The target was an NlpC/P60 domain-containing protein. Its binding site combined strands and a short connecting loop with neighboring helices and loops, and the binder was a 93-residue minibinder. Nothing here was measured: all structures and effects on binding were predicted.

Target sequence: MKWINKYLSCRYEDGARGPEMFDCWGLVREARHLHMGKRLLPSWGHVRNTDPREFTRAYRAEAVHMEVCQPEHGAIAAVMRGHICVHVALVVQAGGRLKILEINPSRGARCLPLSQWKRDHNTVIYYRDRE

Starting binder sequence: NYLNSYVRINYESKKMKRFFEKLKKLFKIASQEITDPGALRKLIKDLKKLKKDAKKLRKEVSKKNQKIVEQAIKVLELNVELAEEVLEELEAQ

The predicted pose of the binder on its target:
């Protein structure tokens, strides 16, 4: 998975859509499109992770076009606090196991085993495009 | 930022630990689809009570932890608002 290494060198910036800086949505949006052949999600570049109302509104607007699934390569992982979405990440299969590719403000860009990542998050919902 | 992990909070008191344990349980319930108006009313009541507890806790914690509790209060407020919207939609059916 050579393309994952590109994102591991990127830095977090709220609202960023690349090429060197991303927020969580920006990374998921680009990576799933360029490297997994999925549709390009709306940019939502004006929405900030520091505004949970607007972030959740954008999440809900996109979720209507998707379906809930089990973790799988290419799925979007949505981190929830009740009804509120606070973060998104991308599920990837690498080295025979499921991992999370994400970028967050405190830890930066990383790719780690799904089982390890889930220890930090109380509720995660996985989405894939509708067929 | 609101991504702070409630699992990684170094609790300075038993009150803070108890609050975040309740918060995690209640958020897990709130993340599920609820189609019974009675259950949703109970959830809204429990969310509002926990928000009140959070405001009291904010006064008791160190300045370092006040920001984490303030973020929890804001998320609780938004959860109440969204849950009330769902309840209104269910009762209109």

In the starting model, binder helices 1 and 3 met the target segment R81, G82, H83 and I84. Helix 3 also reached target P52 and R53, while the binder's N-terminal loop touched target residues including R81, H87 and D120. This design served as the first running best. All swaps refer to binder positions.

## Candidate 1: R8H

R8, in the binder's N-terminal loop, formed a salt bridge with target D120 but lay near the like charge of target R107. With R8H installed, the binder was predicted to be about equivalent, and the swap was not kept. H8 only grazed R107, and the hydrogen bonds from binder N4 and S5 disappeared. Relief of charge repulsion may have offset these losses.

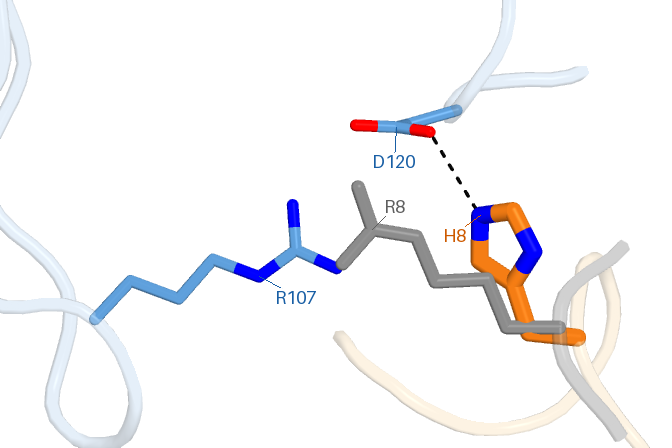
R8H with target R107 and D120, showing the old side chain in gray, the new one in orange and target residues in blue. Here and below, any dashes link polar atoms that lie close in one sampled model; only those that persist from model to model count as bonds in the text.

## Candidate 2: A30L

A30, on binder helix 1, rested against target G82. When A30L was put into the binder, predicted affinity fell sharply. The candidate could not be placed reliably on the target and was dropped. Glycine lets a partner approach its backbone closely, so a space that suited alanine probably could not hold leucine.

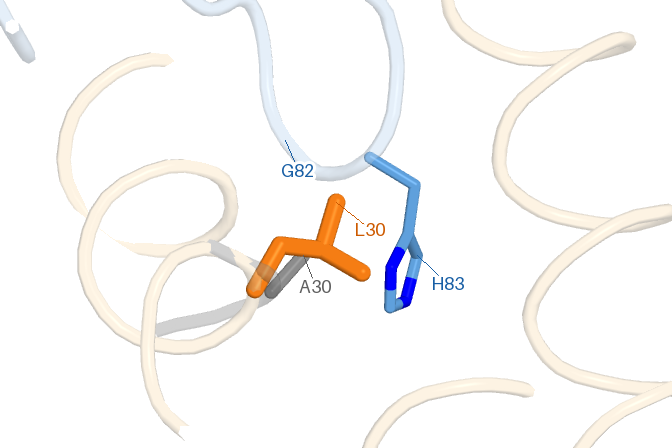
A30L, superposed on the earlier pose, with target G82 and H83.

## Candidate 3: F27Q+V75W

F27 on binder helix 1 lay against target R81 and G82, while V75 on helix 3 brushed target R81 and I84. For F27Q+V75W, computed binding went down steeply, and neither swap was kept.

Q27 retained contact with R81 but not G82. W75 packed against R81 and I84 and hydrogen-bonded to the R81 backbone. Binder S31 and E81 gained interactions, whereas Y2, N4 and S5 lost theirs. Removal of the aromatic cover over G82 or disturbance of the binder's loop could have been responsible.

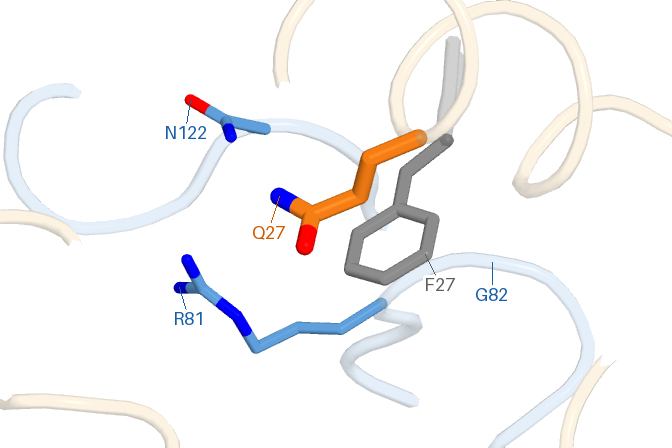
F27Q with target R81, G82 and N122.

## Candidate 4: S31N+L78Q

S31 on binder helix 1 touched target G82, and L78 on helix 3 sat among target P52, R53 and I84. The predicted consequence of S31N+L78Q was much worse binding, and the pair was rejected. No dependable bound arrangement emerged. Asparagine may have crowded G82, or polar glutamine may have suited the leucine's largely nonpolar seat poorly; the two effects were not separated.

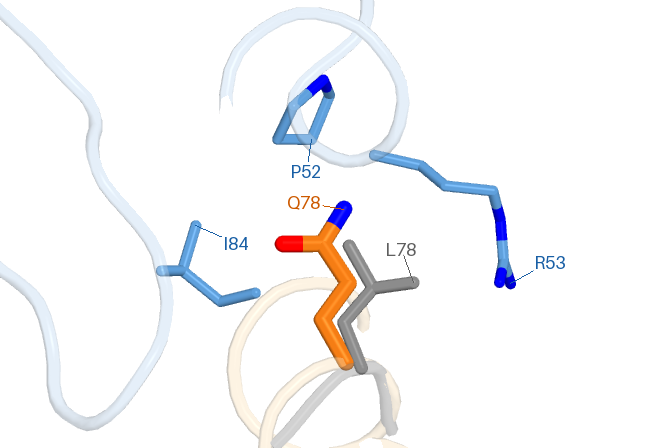
L78Q, overlaid on the earlier pose, with target P52, R53 and I84.

## Candidate 5: L3F+R8H

In the binder's loop, L3 contacted target H87 and N104, and R8 paired with target D120. With L3F+R8H installed, the binder was modelled as inferior and was set aside.

F3 added contacts with target V86 and H121, H8 had no stable partner, and binder E85 gained a salt bridge to target R60. Because R8H alone had been neutral, phenylalanine was the likelier cause, although its broader contacts did not explain the decline.

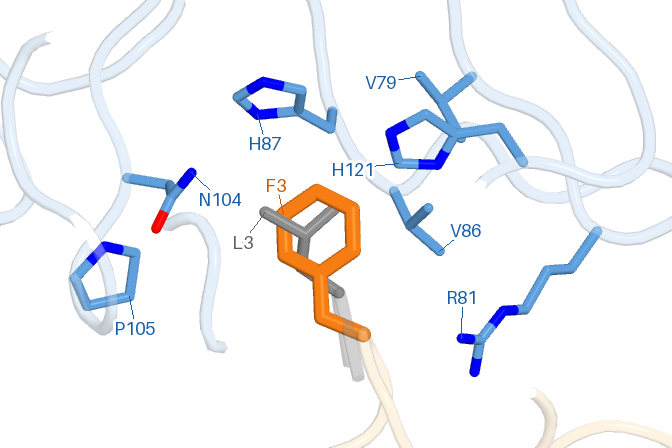
L3F with target V79, R81, V86, H87, N104, P105 and H121.

## Candidate 6: L3G+R8H

This candidate removed the binder L3 side chain from target H87 and N104 and again replaced R8, the partner of target D120. When L3G+R8H was introduced, predicted affinity held, and the running best stayed in place. Neither new residue touched the target consistently. Comparison with candidate 5 suggested that position 3 tolerated the absence of a side chain better than a bulky ring.

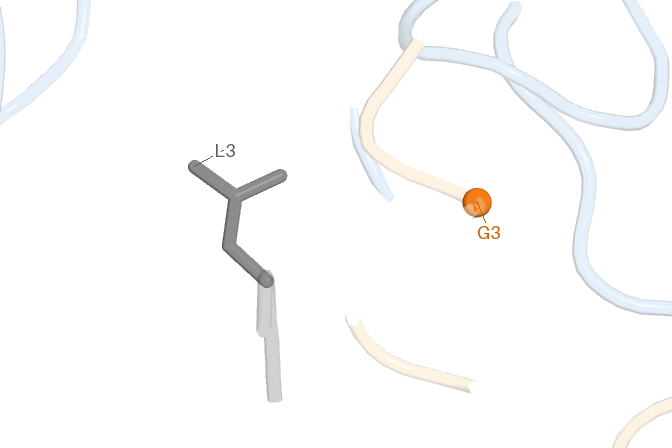
L3G, with the old binder laid onto the new pose and no target residue near enough to draw.

## Candidate 7: N4H+E85A

Binder loop residue N4 made a backbone hydrogen bond to target R81, and E85 on helix 3 lightly touched target R60. For N4H+E85A, modelled binding went down greatly, and the pair was discarded. The binder's placement became uncertain. An altered loop shape or the loss of an acid near the target's arginine-rich helix were both plausible causes.

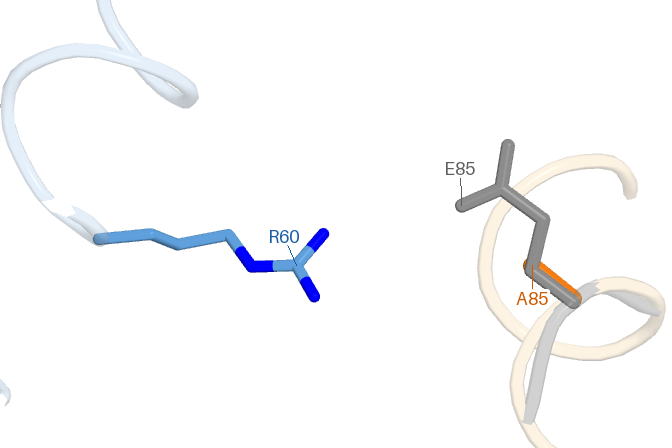
E85A, superposed on the earlier pose, with target R60.

## Candidate 8: V7M+F27Y

V7 in the binder's loop skimmed target R119, and F27 on helix 1 covered target R81 and G82. V7M+F27Y had little consequence for predicted binding and was not carried forward. M7 remained marginal, and Y27 preserved the phenylalanine's packing, consistent with either aromatic ring serving at this position.

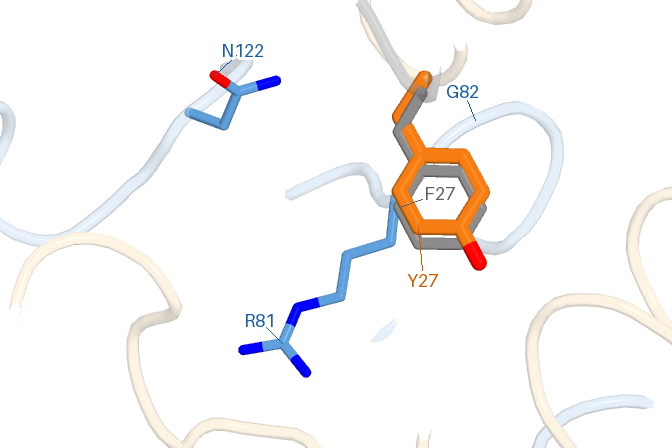
F27Y with target R81, G82 and N122.

## Candidate 9: L3F+E81G

Binder L3 lay against target H87 and N104, and E81 on binder helix 3 formed a salt bridge with target R53. With L3F+E81G installed, the binder proved far inferior in prediction and was rejected.

F3 moved to target P52, and binder G81 scarcely reached R53. Binder A30 gained contact with target H83, while S5 lost its hydrogen bond to target D120. The missing salt bridge and glycine's low helix propensity may have compounded a penalty from F3.

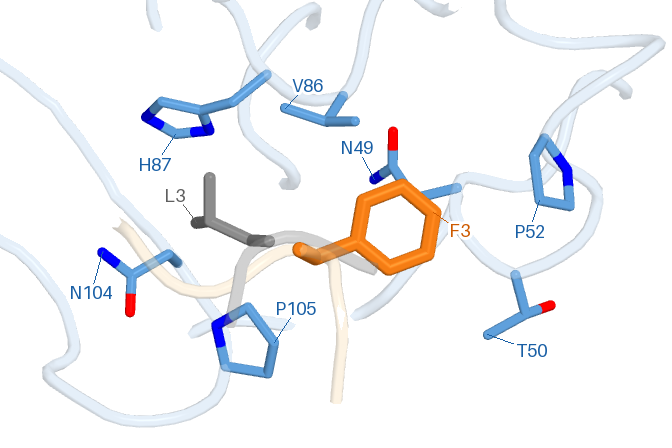
L3F with target N49, T50, P52, V86, H87, N104 and P105.

## Candidate 10: S31H

The small S31 side chain on binder helix 1 sat against target G82. When S31H was put in alone, computed affinity fell heavily, and the swap was dropped. No trustworthy complex was obtained. As with A30L, and possibly S31N, the likely problem was added bulk where the helix approached the target loop.

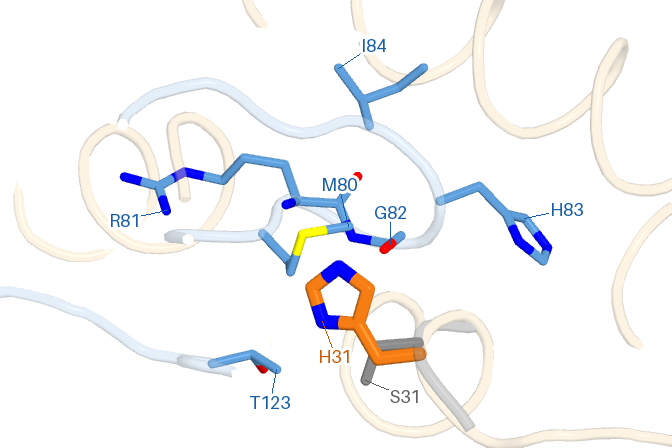
S31H, overlaid on the earlier pose, with target M80, R81, G82, H83, I84 and T123.

## Candidate 11: R8V

Binder R8, paired with target D120 and close to target R107, was here replaced by valine. For R8V, predicted binding went down, leaving the running best unchanged.

V8 made no lasting contact. Binder Y2, N4 and S5 lost interactions, although E85 gained a salt bridge to target R60. Histidine had given up the D120 salt bridge without penalty, so valine's nonpolar, β-branched side chain may have suited this loop less well.

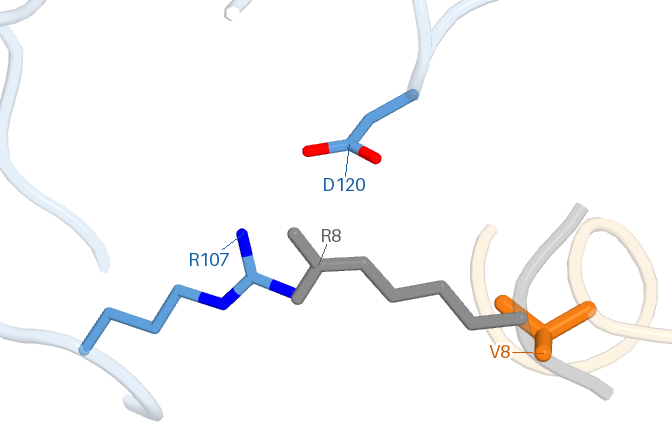
R8V with target R107 and D120.

## Candidate 12: V75W+L82A

On binder helix 3, V75 made only glancing contact with target R81 and I84, and L82 leaned on target H83. The consequence of V75W+L82A was improved predicted binding, and this candidate became the running best.

W75 packed against target R81, I84 and V86, while A82 grazed target R53, H83 and I84. Binder E81 and E85 engaged R53 more fully and E85 reached target R57, though Y2 left target P52. The indole may have filled open space, or the smaller A82 may have let the helix settle closer. W75 had also appeared in the much poorer candidate 3, so it could not be credited alone.

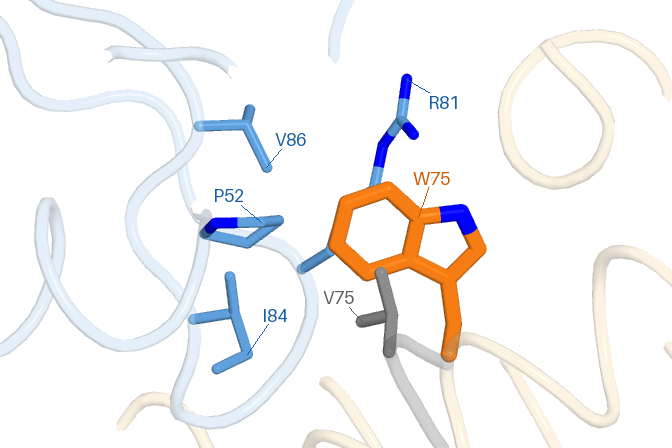
V75W with target P52, R81, I84 and V86.

## Candidate 13: E85R

In the new running best, E85 on binder helix 3 formed salt bridges with target R53 and R57. With E85R installed, the binder was expected to be far inferior and was not retained. Its position on the target could not be established. Charge reversal most likely turned attraction to the two arginines into repulsion.

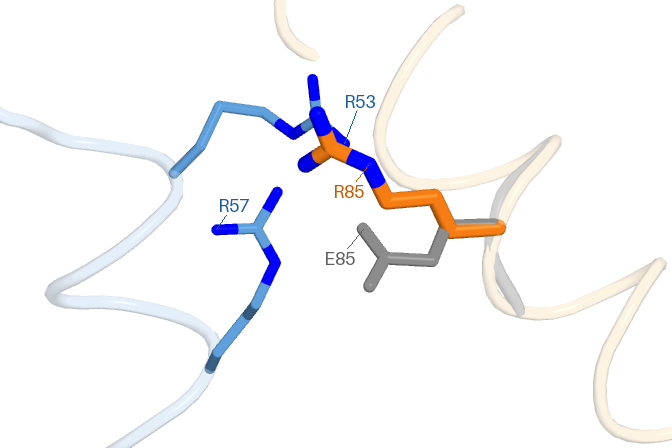
E85R, superposed on the earlier pose, with target R53 and R57.

## Candidate 14: L3G+W75D

Binder L3 now only brushed target R81, while W75 lay across target R81, I84 and V86. When L3G+W75D was put into the binder, predicted affinity rose, and both swaps joined L82A in the running best.

D75 formed a salt bridge with R81, and the backbones of binder G3 and Y2 hydrogen-bonded to the same arginine. Binder S5 and V7 gained contacts with target H121 and D120, respectively, while E81 and E85 lost some packing. Charge pairing and a more flexible loop may together have served R81 better than the large ring, but their shares were not resolved.

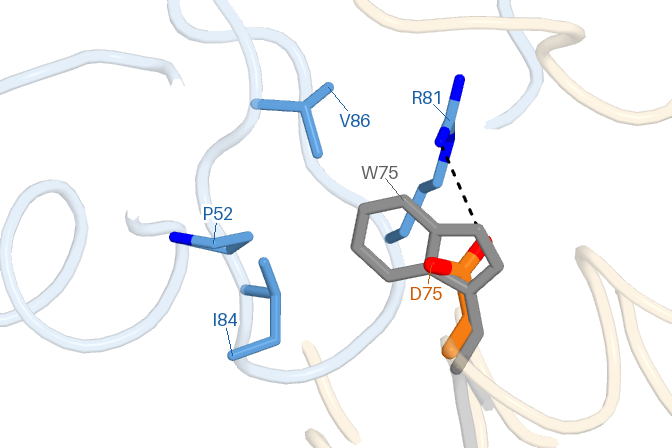
W75D with target P52, R81, I84 and V86.

## Candidate 15: R8H+K25R

Binder R8 bridged to target D120 near the positive charge of target R119, and K25 on helix 1 had no regular target partner. For R8H+K25R, computed binding stayed put, and the pair was not adopted.

H8 packed against D120 and hydrogen-bonded to it, plausibly standing in for the salt bridge. R25 remained off the interface, and binder V7 gained contact with target N122.

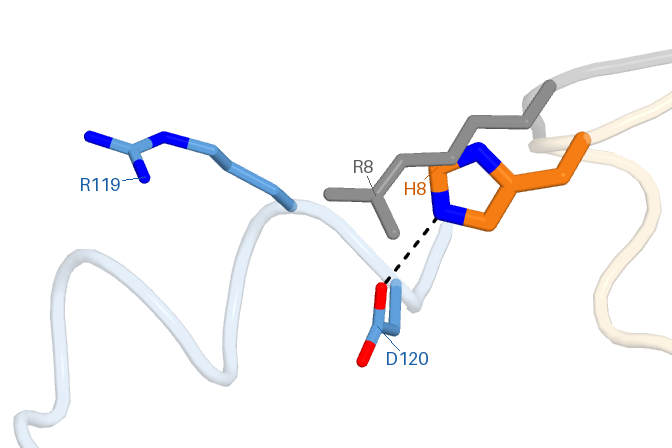
R8H with target R119 and D120.

## Candidate 16: N4D+Y6A

Both binder loop residues engaged target R81, N4 through a backbone hydrogen bond and Y6 through packing. The modelled consequence of N4D+Y6A was worse binding, so neither swap was kept.

D4 bonded to target S106 instead, and A6 hardly touched target R107 and D120. Binder Y2 shifted its packing from target H87 to R81, and S5 lost its hydrogen bonds to target D120 and H121. The loop's hold around R81 had probably loosened, through either swap or both.

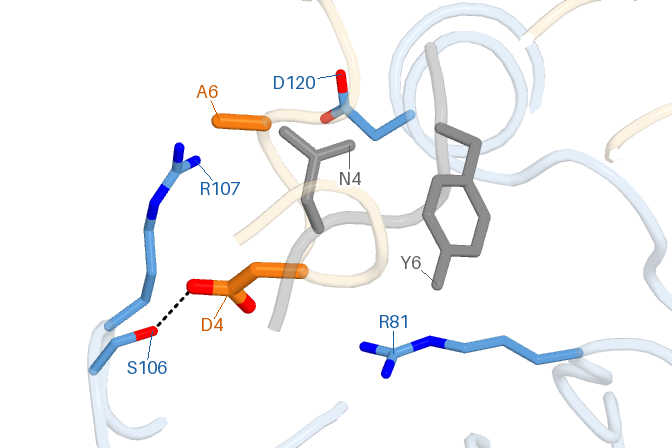
N4D+Y6A with target R81, S106, R107 and D120.

## Candidate 17: A83L

A83 on binder helix 3 only just reached target H83. With A83L installed, the binder was predicted to be superior and became the running best.

L83 packed against H83, although binder K28 lost a hydrogen bond to target N122 and S31 lost its packing with target G82. The longer nonpolar side chain presumably closed a gap beside the histidine ring. At position 30, the same swap had apparently found no such room.

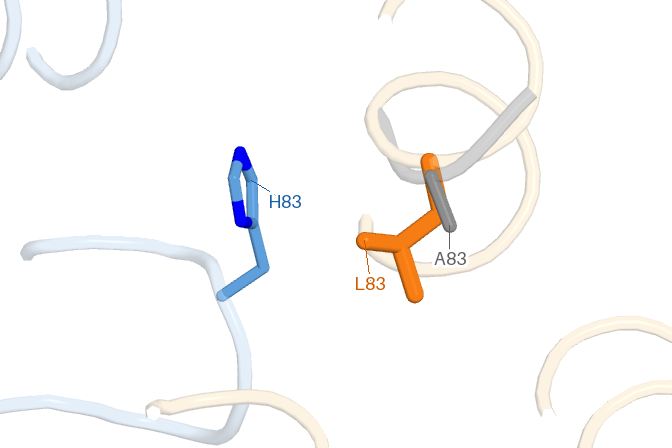
A83L with target H83.

## Candidate 18: R8H+K24M

Binder R8 paired with target D120 and hydrogen-bonded to the backbone of target R119, while K24 on helix 1 rested on target N122. When R8H+K24M was introduced, modelled affinity held, and the running best was retained.

H8 hydrogen-bonded to D120, and M24 kept the N122 contact. The lysine had probably contributed through its aliphatic stem, which methionine could mimic.

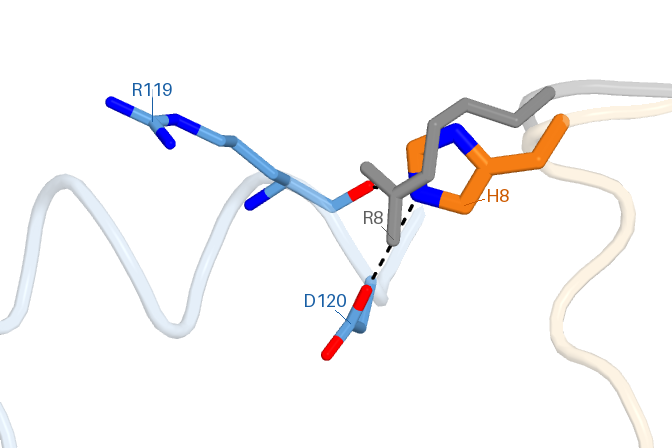
R8H beside target R119 and D120.

## Candidate 19: K24N+N79E

Binder K24 touched target N122, while N79 on helix 3 lay against target G82 and hydrogen-bonded to the backbone of target R81 and H83. For K24N+N79E, predicted binding stayed about level, and the pair was not carried forward.

N24 merely skimmed N122. E79 packed against G82 and H83 and kept the bond to H83 only. Binder K28 and S31 gained contacts as Y2 and S5 lost some, so the changes may have cancelled.

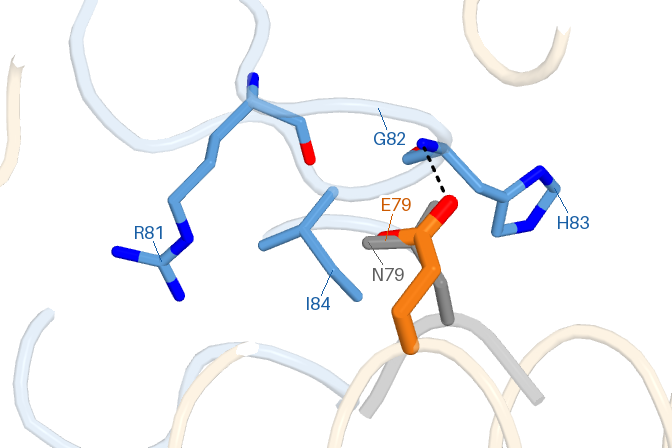
N79E with target R81, G82, H83 and I84.

## The overall best design

Candidate 17 was the best design of the series, with far better predicted binding than the start and a confidently modelled interface. It differed from the starting binder by L3G+V75D+L82A+A83L.

Final binder sequence: NYGNSYVRINYESKKMKRFFEKLKKLFKIASQEITDPGALRKLIKDLKKLKKDAKKLRKEVSKKNQKIVEQAIKDLELNVEALEEVLEELEAQ

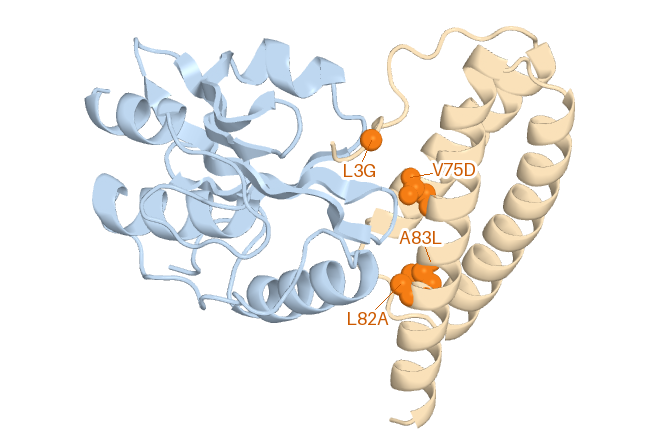
The final complex, with the target in pale blue, the binder in pale orange and side chains that differ from the start as orange spheres.

## What the target wanted from a binder

The predictions favored a binder that enclosed the target segment from R81 to I84. Target R81 was served by an acid at binder position 75, aromatic rings at 6 and 27, and backbone hydrogen bonds from Y2 and N4. Target G82 called for small residues at binder positions 30 and 31, whereas target H83 favored leucine over alanine at binder position 83, tested with alanine at 82. A polar side chain at binder position 79 bonded to this segment's backbone, and leucine at 78 spanned target P52, R53 and I84.

Beyond that segment, the models favored glutamates at binder positions 81 and 85, facing target R53 and R57, and arginine or histidine at 8, near target D120. Glycine was accommodated at binder position 3, and positions 7, 24 and 25 tolerated the swaps tried.

The clearest predicted liabilities in the binder were bulk at 30 or 31 and a positive charge at 85, followed by valine at 8 and phenylalanine at 3. Losing N4, Y6, the ring at 27, L78 or E81 also accompanied weaker predicted binding, but only in paired swaps, which left their individual importance less certain.